Side-chain replacements in an antibody Fv modelled against ribosomal protein uL29

The starting design was an antibody Fv set against a helical face of large ribosomal subunit protein uL29 from a Candidatus Aminicenantes bacterium.

Target sequence: MKAKEIRAMPQSEIESKISEFQDKLFKQRIQKSLGQTENPYKIKQTKKDIARLLTILAEKRSENGESEPNTKNTPTGKEK

Starting design: VH: DVQLQESGPSLVKPSQTLSLTCSVTGDSISSELWSWIRKFPGNRLEYMGYVRNDEAPYYNPSLKSRISITRDTSKNQYYLDLNSVTTEDTATYYCANTIFDYWGQGTLVTVSA VL: DIVLTQSPATLSVTPGNSVSLSCRASQSVSNFLHWYQQKSHESPRLLIKAIQILASGIPSRFSGSGSGTDFTLSINSVETEDFGMYFCQQLYTVSLTFGGGTKLEIK

Predicted starting complex, target first:
């Protein structure tokens, strides 16, 4: 998905799309683990789409002064 | 030859944080999804969530803001923290890999005053 | 969440007989359905992946079938080591769910 398309979406649609793509990524990984994937590039593309959606969602929330939803991601072992 | 093993306290008081460790040998935790699952008395299984090195973790919405899953790649370990526990959190806790073909032995955690 | 309903809750069988265990999903899960065996005081053991693929080391008396929303685990000529709990699991969504289980016990 292109960044322009995502920025045109309401925040709730971005959130729904993130959930949809997380499901898609999970299924792609299961298929890969079963030896059933045709194209390993699909996983990489889905990860990029999720990252782009998350970045733009964070931008919209900062513009509106909203708190992040409670998706705790506490990095540990952050290394050089 | 992948092995997973849970460790942590077997007894936790209500309102405290349940903290568990999964130690992984035979593979690196940096390349897969690593999950926590629990089994309640009465044989009901609940998926709790996963962690992976290069991604935000996934948490089951039923656990709301109480759950945290983290990792330490230098120790090849990943962790479960479950805050504000009640007696309803009494369960056997398992760690497992992406497709659930490797499971830890399970550790029973009892939440009791 | 996708609800998986297993039936029967308990199934009593004499060793040597064959049985079928049902798992029904509240919506289609495509082929993203796994089966597990769990004996008393043991971890779940993966039996069948993606409806019908036997996991490594699983005896051929186990088989899976079904599609979409209706799935069956079959055990041909049950052995005494087969008694225990059986769970289905959907992996269609990241909000993974398990069925309530079927207890297979000696008649």
């Amino acid at each position: 998905m292109k960044a322009k398309e995502i920025r045109a979406m309401p925040q709730s649609e971005i959130e729904s799309k993130i959930s949809e793509f997380q499901d898609k990524l999970f299924k792609q990984r299961i298929q890969k683990s079963l030896g059933q994937t045709e194209n390993p590039y699909k996983i990489k593309q889905t990860k990029k789409d999720i990252a782009r959606l998350l970045t733009i969602l964070a931008e919209k929330r900062s513009e509106n002064g909203e708190s992040e939803p409670n998706t705790k991601n506490t990095p540990t072992g952050k290394e050089k | 030859d992948v092995q997973l093993q849970e460790s942590g306290p077997s007894l936790v008081k209500p309102s405290q944080t349940l903290s568990l460790t999964c130690s992984v040998t035979g593979d690196s935790i940096s390349s897969e999804l690593w999950s926590w699952i629990r089994k309640f008395p009465g044989n009901r299984l609940e998926y709790m969530g996963y962690v992976r090195n290069d991604e935000a973790p996934y948490y089951n919405p039923s656990l709301k803001s109480r759950i945290s899953i983290t990792r330490d790649t230098s120790k090849n370990q990943y962790y479960l923290d479950l805050n504000s526990v009640t007696t309803e959190d009494t369960a056997t806790y398992y760690c497992a890999n992406t497709i659930f073909d490797y499971w830890g032995q399970g550790t029973l955690v009892t939440v009791s005053a | 969440d996708i609800v998986l309903t297993q039936s029967p809750a308990t199934l009593s069988v004499t060793p040597g007989n064959s049985v079928s265990l049902s798992c029904r999903a509240s919506q289609s899960v495509s082929n993203f359905l796994h089966w597990y065996q769990q004996k008393s005081h043991e971890s779940p053991r993966l039996l069948i992946k993606a409806i019908q693929i036997l996991a490594s080391g699983i005896p051929s008396r186990f088989s899976g079938s079904g599609s979409g929303t209706d799935f069956t685990l079959s055990i041909n000529s049950v052995e005494t080591e087969d008694f225990g709990m059986y769970f289905c699991q959907q992996l269609y969504t990241v909000s993974l769910t398990f069925g309530g289980g079927t207890k297979l016990e000696i008649k």

Residues are numbered sequentially along each chain, without an antibody numbering scheme. All structures, and all effects on binding, were computed from predicted interfaces rather than measured.

Heavy-chain Leu33 and light-chain Leu91, Val94 and Leu96 gathered around target Phe26. Light-chain Phe32 lay against target Lys27, Ile30 and Gln31, and the light-chain Val94 backbone hydrogen-bonded to target Asp23. In heavy-chain CDR-H2, Asp54 and Glu55 formed salt bridges with target Lys47 and Arg29, respectively, while Arg52 sat near both of those positive charges. This design served as the first lead.

1. Heavy-chain p.Pro57Trp + p.Thr98Leu with light-chain p.Asn31Leu scored below the starting design. The original residues had only grazed the target: Pro57 at Lys72 and Asn73, Thr98 at Ile30 and Ser33, and Asn31 at Gln36. With larger hydrophobic groups in their place, the mutant could not be positioned reliably, so no contact could explain the loss.

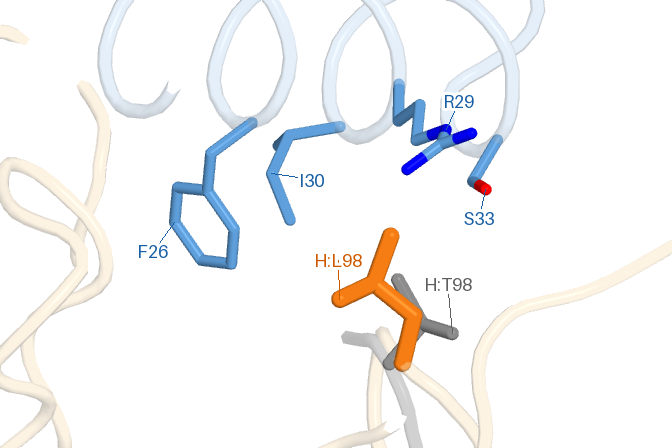
Heavy-chain p.Thr98Leu near target Phe26, Arg29, Ile30 and Ser33, with the old side chain gray, the new one orange and target residues blue. The close-ups each come from a single predicted structure, whose polar contacts are dashed; only those that persist from model to model count as bonds in the text.

2. Predicted affinity fell with heavy-chain p.Pro57Thr and light-chain p.Leu96Tyr. The binding geometry became uncertain. Removing proline may have loosened CDR-H2, or tyrosine may have fitted poorly where Leu96 had met target Phe26, but the two effects could not be separated.

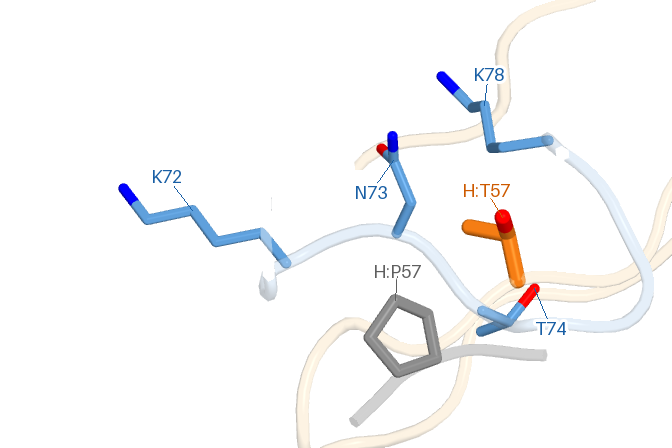
Heavy-chain p.Pro57Thr near target Lys72, Asn73 and Thr74.

3. Heavy-chain p.Glu55Gly with light-chain p.Thr93Ser also scored below the current lead. Glycine removed the carboxylate that had paired with target Arg29, and serine trimmed a side chain resting on target Asp23. No dependable pose emerged. Possibly the acid had been offsetting the positive charge of nearby heavy-chain Arg52.

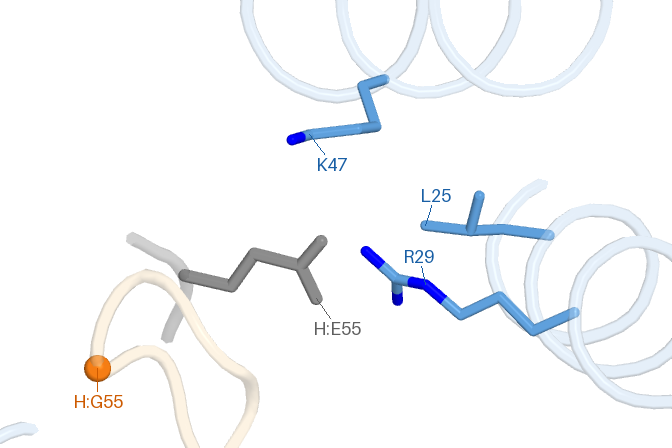
Heavy-chain p.Glu55Gly, laid onto the earlier pose, with target Leu25, Arg29 and Lys47.

4. Heavy-chain p.Arg52His with light-chain p.Phe32Leu raised predicted affinity, and this mutant became the current lead. Histidine, largely uncharged at neutral pH, only brushed target Arg29 and probably relieved repulsion from Arg29 and Lys47. Light-chain Leu32 kept target Lys27 and Gln31 but left Ile30. As the Fv shifted, light-chain Asn31 hydrogen-bonded to target Gln36 and light-chain Ala50 reached target Leu34. Either replacement could have contributed.

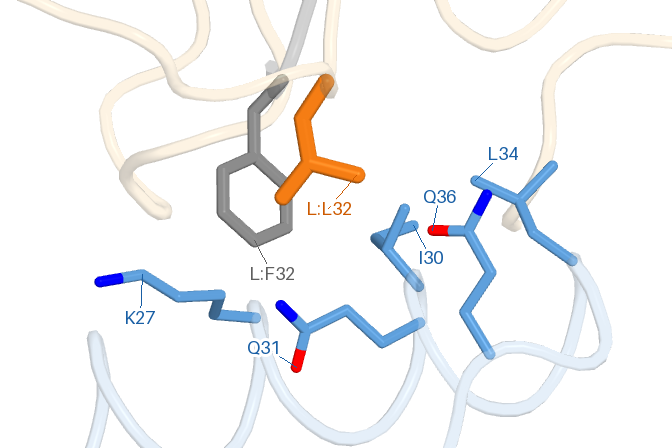
Light-chain p.Phe32Leu among target Lys27, Ile30, Gln31 and Leu34.

5. Heavy-chain p.Leu33Gln + p.Thr98Trp with light-chain p.Val94Ile scored about level with the current lead, which was kept. In a shifted pose, Gln33 exchanged target Phe26 for Arg29, Trp98 lay against target Arg29 and Ile30, and Ile94 extended to target Gln22. Light-chain Thr93 lost target Asp23. The gains and losses may have cancelled.

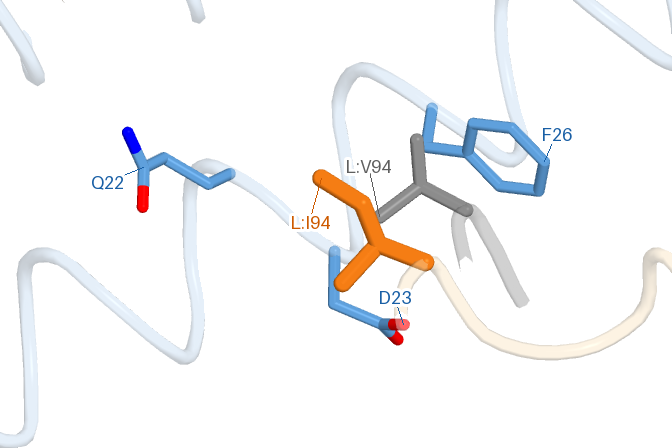
Light-chain p.Val94Ile beside target Gln22, Asp23 and Phe26.

6. Heavy-chain p.Thr98Leu with light-chain p.Thr93Tyr + p.Leu96Ile lowered predicted affinity. Leu98 made firmer contact with target Ile30 and Ile96 still met target Phe26, but Tyr93 scarcely reached target Asp23, on which threonine had rested. The Fv moved, gaining contacts elsewhere while light-chain Ala50 lost target Leu34. A large ring may have been a poor fit beside Asp23.

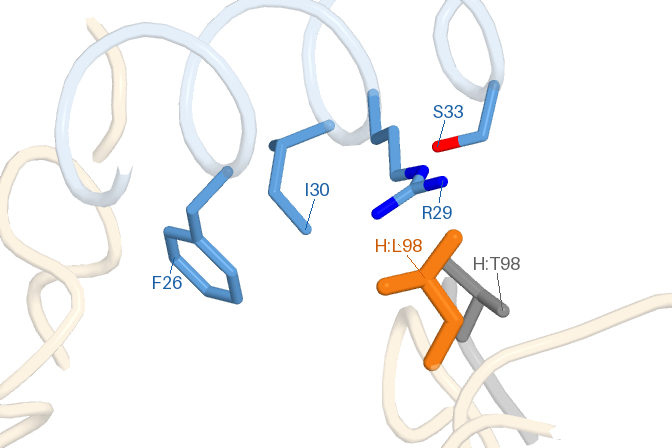
Heavy-chain p.Thr98Leu with target Phe26, Arg29, Ile30 and Ser33.

7. A mutant carrying heavy-chain p.Tyr50Phe and light-chain p.Lys49His scored below the current lead. Phe50 still touched target Phe26, and framework His49 still touched target Leu34. The pose changed, adding a salt bridge from heavy-chain Asp54 to target Lys47 but costing light-chain Ala50 and Val94 some packing. These exchanges did not clearly explain the decline.

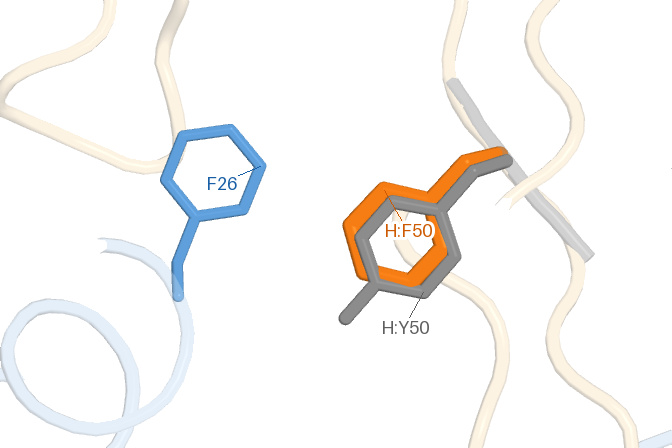
Heavy-chain p.Tyr50Phe beside target Phe26, with the old binder laid onto the new pose.

8. Light-chain p.Tyr92Val + p.Thr93His left predicted affinity essentially unchanged, and the current lead stood. Val92 largely gave up the tyrosine's contact with target Lys27, while His93 took over from threonine against target Asp23. The aromatic ring at light-chain position 92 therefore seemed dispensable.

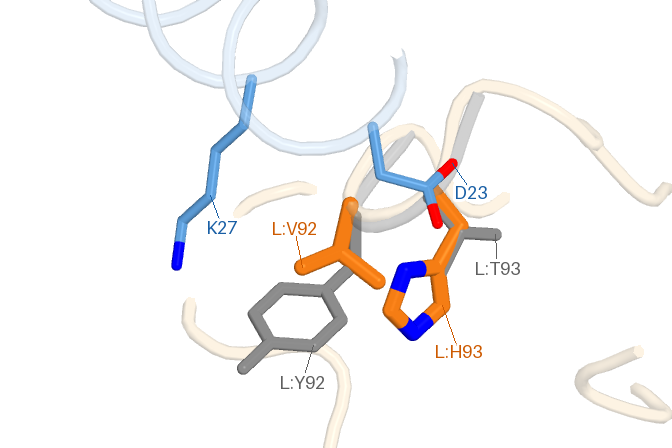
Light-chain p.Tyr92Val + p.Thr93His near target Asp23 and Lys27, with the old binder laid onto the new pose.

9. Predicted affinity fell sharply with heavy-chain p.Leu33Tyr and light-chain p.Leu91Tyr + p.Tyr92Met. The original residues had rested on target Phe26, Ile30 and Lys27, respectively, and the mutant had no trustworthy placement. Putting bulky, hydroxyl-bearing rings in place of both leucines may have crowded the hydrophobic center of the interface.

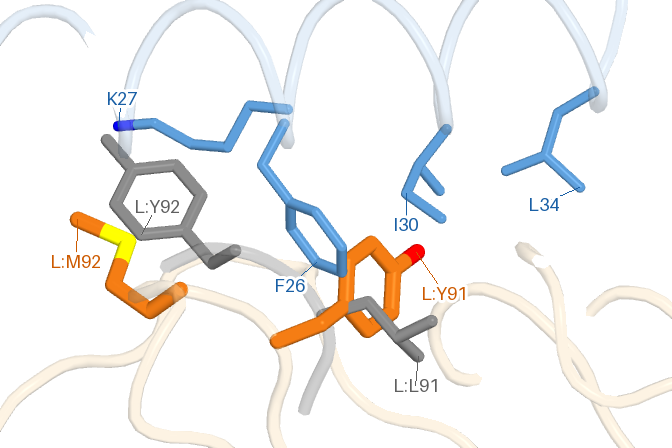
Light-chain p.Leu91Tyr + p.Tyr92Met near target Phe26, Lys27, Ile30 and Leu34.

10. Heavy-chain p.Glu55Gly with light-chain p.Thr93Ser scored above the current lead and replaced it. Gly55 gave up the salt bridges to target Arg29 and Lys47, but in the shifted pose heavy-chain Asp54 paired with Arg29 and heavy-chain Glu32 with target Lys32. Ser93 hydrogen-bonded to target Asp23. The same pair had scored poorly in mutant 3, so its effect depended on the replacements from mutant 4. Perhaps Glu55 was expendable once heavy-chain Arg52 was gone.

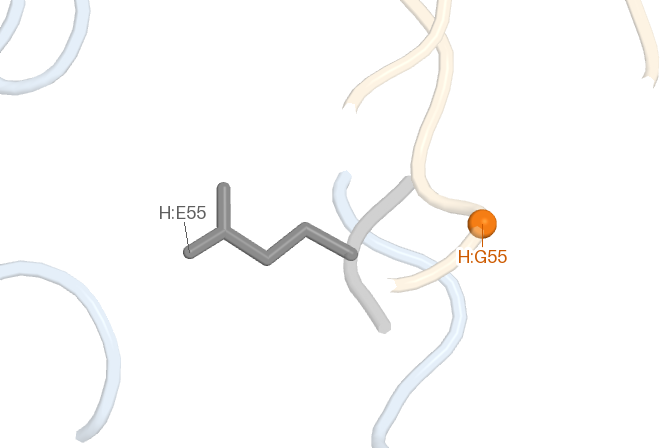
Heavy-chain p.Glu55Gly, with the old binder laid onto the new pose and no target residue near enough to draw.

11. Heavy-chain p.Ala56Ser + p.Pro57Thr + p.Asp101Gly reduced predicted affinity. Ser56 traded contact with target Pro75 for a hydrogen bond to target Arg29, Thr57 stayed peripheral, and position 101 made no lasting contact before or after. The Fv shifted, and light-chain Lys49 lost target Leu34. Altered loop conformations may have outweighed the added hydrogen bonding.

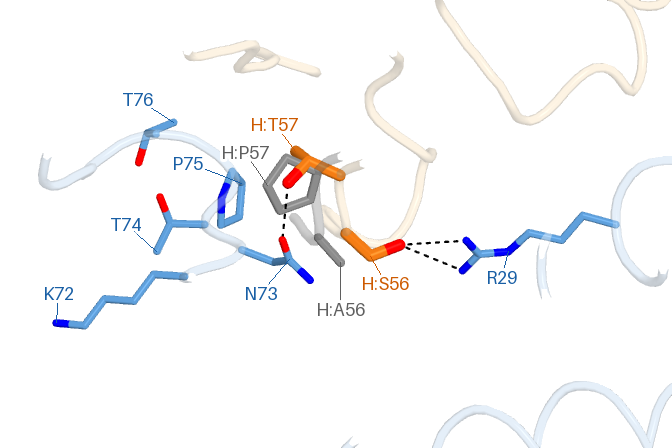
Heavy-chain p.Ala56Ser + p.Pro57Thr near target Arg29 and the Lys72 to Thr76 segment.

12. With heavy-chain p.Leu33Phe + p.Tyr59His, the design scored below the current lead. Phe33 spread from target Phe26 onto Arg29 and Ile30, but His59 lost the backbone hydrogen bond to target Asn73. The pose moved, breaking the heavy-chain Glu32 bridge to target Lys32 and the light-chain Ser93 bond to target Asp23. Which replacement was responsible remained unclear.

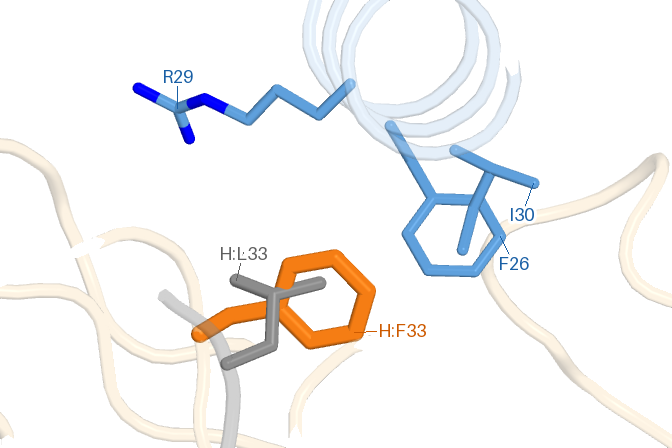
Heavy-chain p.Leu33Phe against target Phe26, Arg29 and Ile30.

13. Predicted affinity rose with heavy-chain p.His52Asp + p.Ile99Asp and light-chain p.Leu96Ser, and all three were carried forward. Asp52 turned a hydrogen bond with target Arg29 into a salt bridge, while heavy-chain Asp54 released that residue. Asp99 exchanged packing on target Ser33 and Leu34 for a hydrogen bond to Ser33, and Ser96 withdrew from target Phe26. Heavy-chain position 52 had now gone from positive through neutral to negative, a plausible source of the gain, though never tested alone.

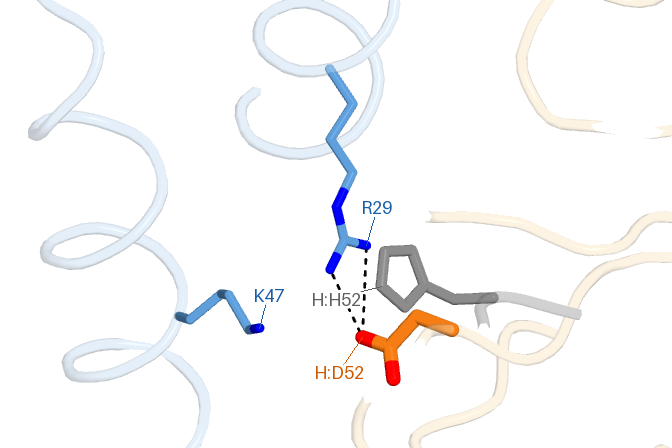
Heavy-chain p.His52Asp with target Arg29 and Lys47.

14. Heavy-chain p.Ala56Thr with light-chain p.Val94His + p.Ser95Asn scored below the current lead. His94 added hydrogen bonds to target Gln22 and Asp23, whereas Thr56 and Asn95 lost faint contacts with target Thr74 and Asp23. Heavy-chain Glu32 lost its salt bridges, and heavy-chain Leu33 left target Phe26. A polar ring may have suited the neighborhood of Phe26 less well than valine.

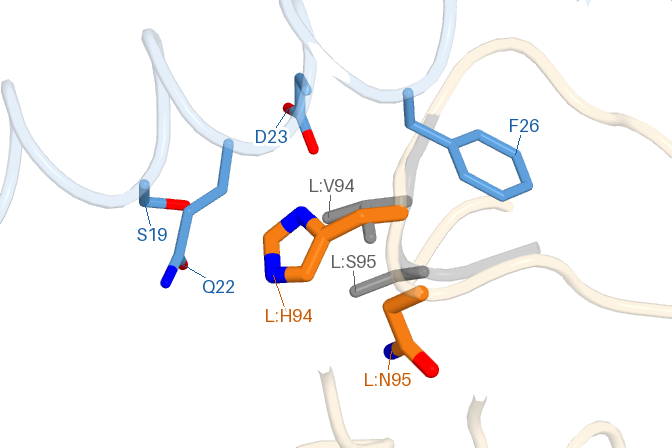
Light-chain p.Val94His + p.Ser95Asn near target Gln22, Asp23 and Phe26.

15. Heavy-chain p.Leu33Phe with light-chain p.Tyr92Asn + p.Val94Leu increased predicted affinity and became the current lead. Phe33 covered target Arg29 and Ile30, leaving Phe26, which heavy-chain Tyr47 now reached. Leu94 retained target Gln22, Phe26 and the backbone bond to Asp23, while Asn92 only skimmed target Lys27. Heavy-chain Tyr50 and Tyr58 gained packing on target Arg29 and Leu25. This broader packing apparently outweighed the lost polar contacts of heavy-chain Glu32 and light-chain Ser93. Given mutant 12, Phe33 alone could not be credited.

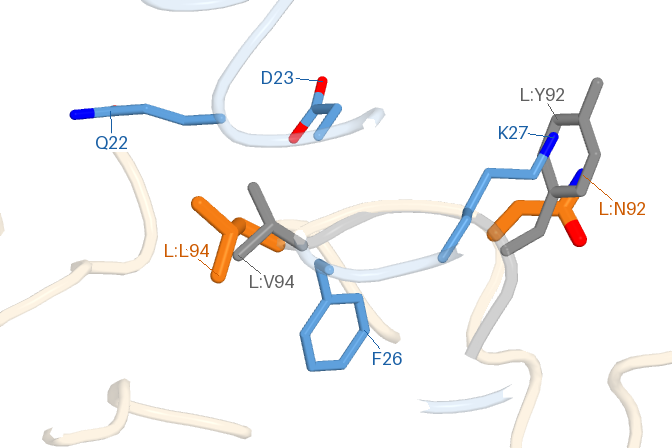
Light-chain p.Tyr92Asn + p.Val94Leu with target Gln22, Asp23, Phe26 and Lys27.

16. Heavy-chain p.Thr98Ala with light-chain p.Ser93Thr + p.Leu94Met made no appreciable difference to predicted affinity, so the current lead remained. Ala98 grazed target Ile30 and Ser33 as threonine had, and Thr93 stayed on target Asp23. Met94 traded target Gln22 for Asp23 while preserving the Phe26 contact and the backbone bond. These conservative changes seemed well tolerated.

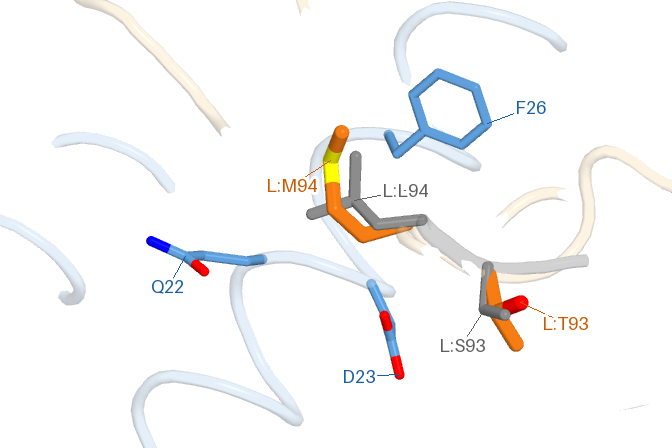
Light-chain p.Ser93Thr + p.Leu94Met beside target Gln22, Asp23 and Phe26.

17. Heavy-chain p.Pro57Trp + p.Thr98Leu scored far below the current lead. Trp57 reached target Gln22, which proline had not, and Leu98 pressed more closely on target Ile30 and Ser33 and met Arg29. However, the Fv shifted, pulling heavy-chain Tyr50 off Arg29 and heavy-chain Tyr58 off Gln22. The new contacts appeared to displace better ones. Bulk at position 98 was not a sufficient explanation, since mutant 5 had tolerated tryptophan there.

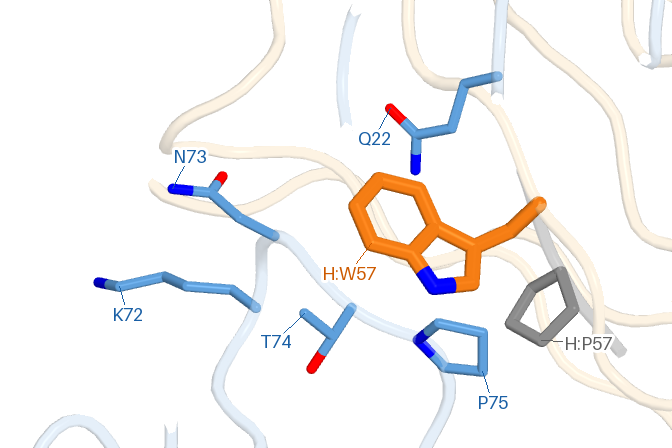
Heavy-chain p.Pro57Trp near target Gln22 and the Lys72 to Pro75 segment.

Mutant 15 was the best design overall, with a confidently modelled interface and a predicted affinity far above that of the start. It carried heavy-chain p.Leu33Phe + p.Arg52Asp + p.Glu55Gly + p.Ile99Asp and light-chain p.Phe32Leu + p.Tyr92Asn + p.Thr93Ser + p.Val94Leu + p.Leu96Ser.

Final design: VH: DVQLQESGPSLVKPSQTLSLTCSVTGDSISSEFWSWIRKFPGNRLEYMGYVDNDGAPYYNPSLKSRISITRDTSKNQYYLDLNSVTTEDTATYYCANTDFDYWGQGTLVTVSA VL: DIVLTQSPATLSVTPGNSVSLSCRASQSVSNLLHWYQQKSHESPRLLIKAIQILASGIPSRFSGSGSGTDFTLSINSVETEDFGMYFCQQLNSLSSTFGGGTKLEIK

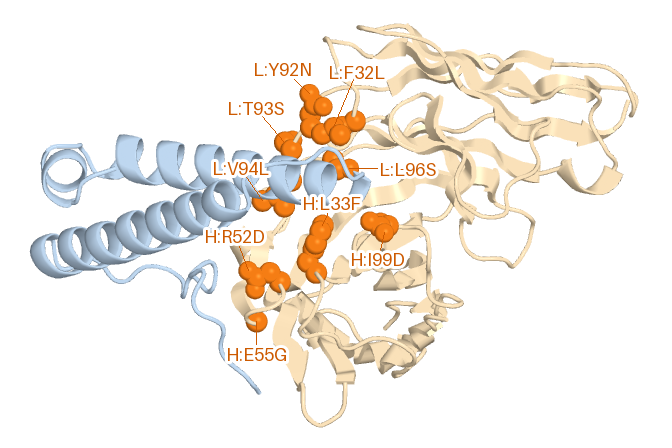
The final complex, with the target pale blue, the binder pale orange and side chains differing from the start as orange spheres.

The predictions favored aliphatic and aromatic cover for target Phe26 and Ile30, supplied by light-chain Leu32, Leu91 and Leu94 and heavy-chain Phe33, Tyr47 and Tyr50. Beside target Arg29 and Lys47 they favored acids, namely heavy-chain Asp52 and Asp54, supported by a hydrogen bond from heavy-chain Tyr50 to Arg29. Target Asp23 was held by the backbone of light-chain position 94, with a small side chain sufficing at position 93. At the rim, heavy-chain Asp99 and light-chain Asn31 hydrogen-bonded to target Ser33 and Gln36, light-chain Lys49 and Ala50 covered target Leu34, and heavy-chain Arg71 and Thr73 engaged target Glu79.

Because replacements always came in groups, the cautions were inferences. The predictions argued against positive charge at heavy-chain position 52, paired tyrosines at heavy-chain 33 and light-chain 91, and histidine at light-chain 94. Every mutant that replaced heavy-chain Pro57 or introduced heavy-chain Leu98 scored below its lead. Above all, they disfavored adding contacts at the expense of the established fit around target Phe26, Arg29 and Ile30.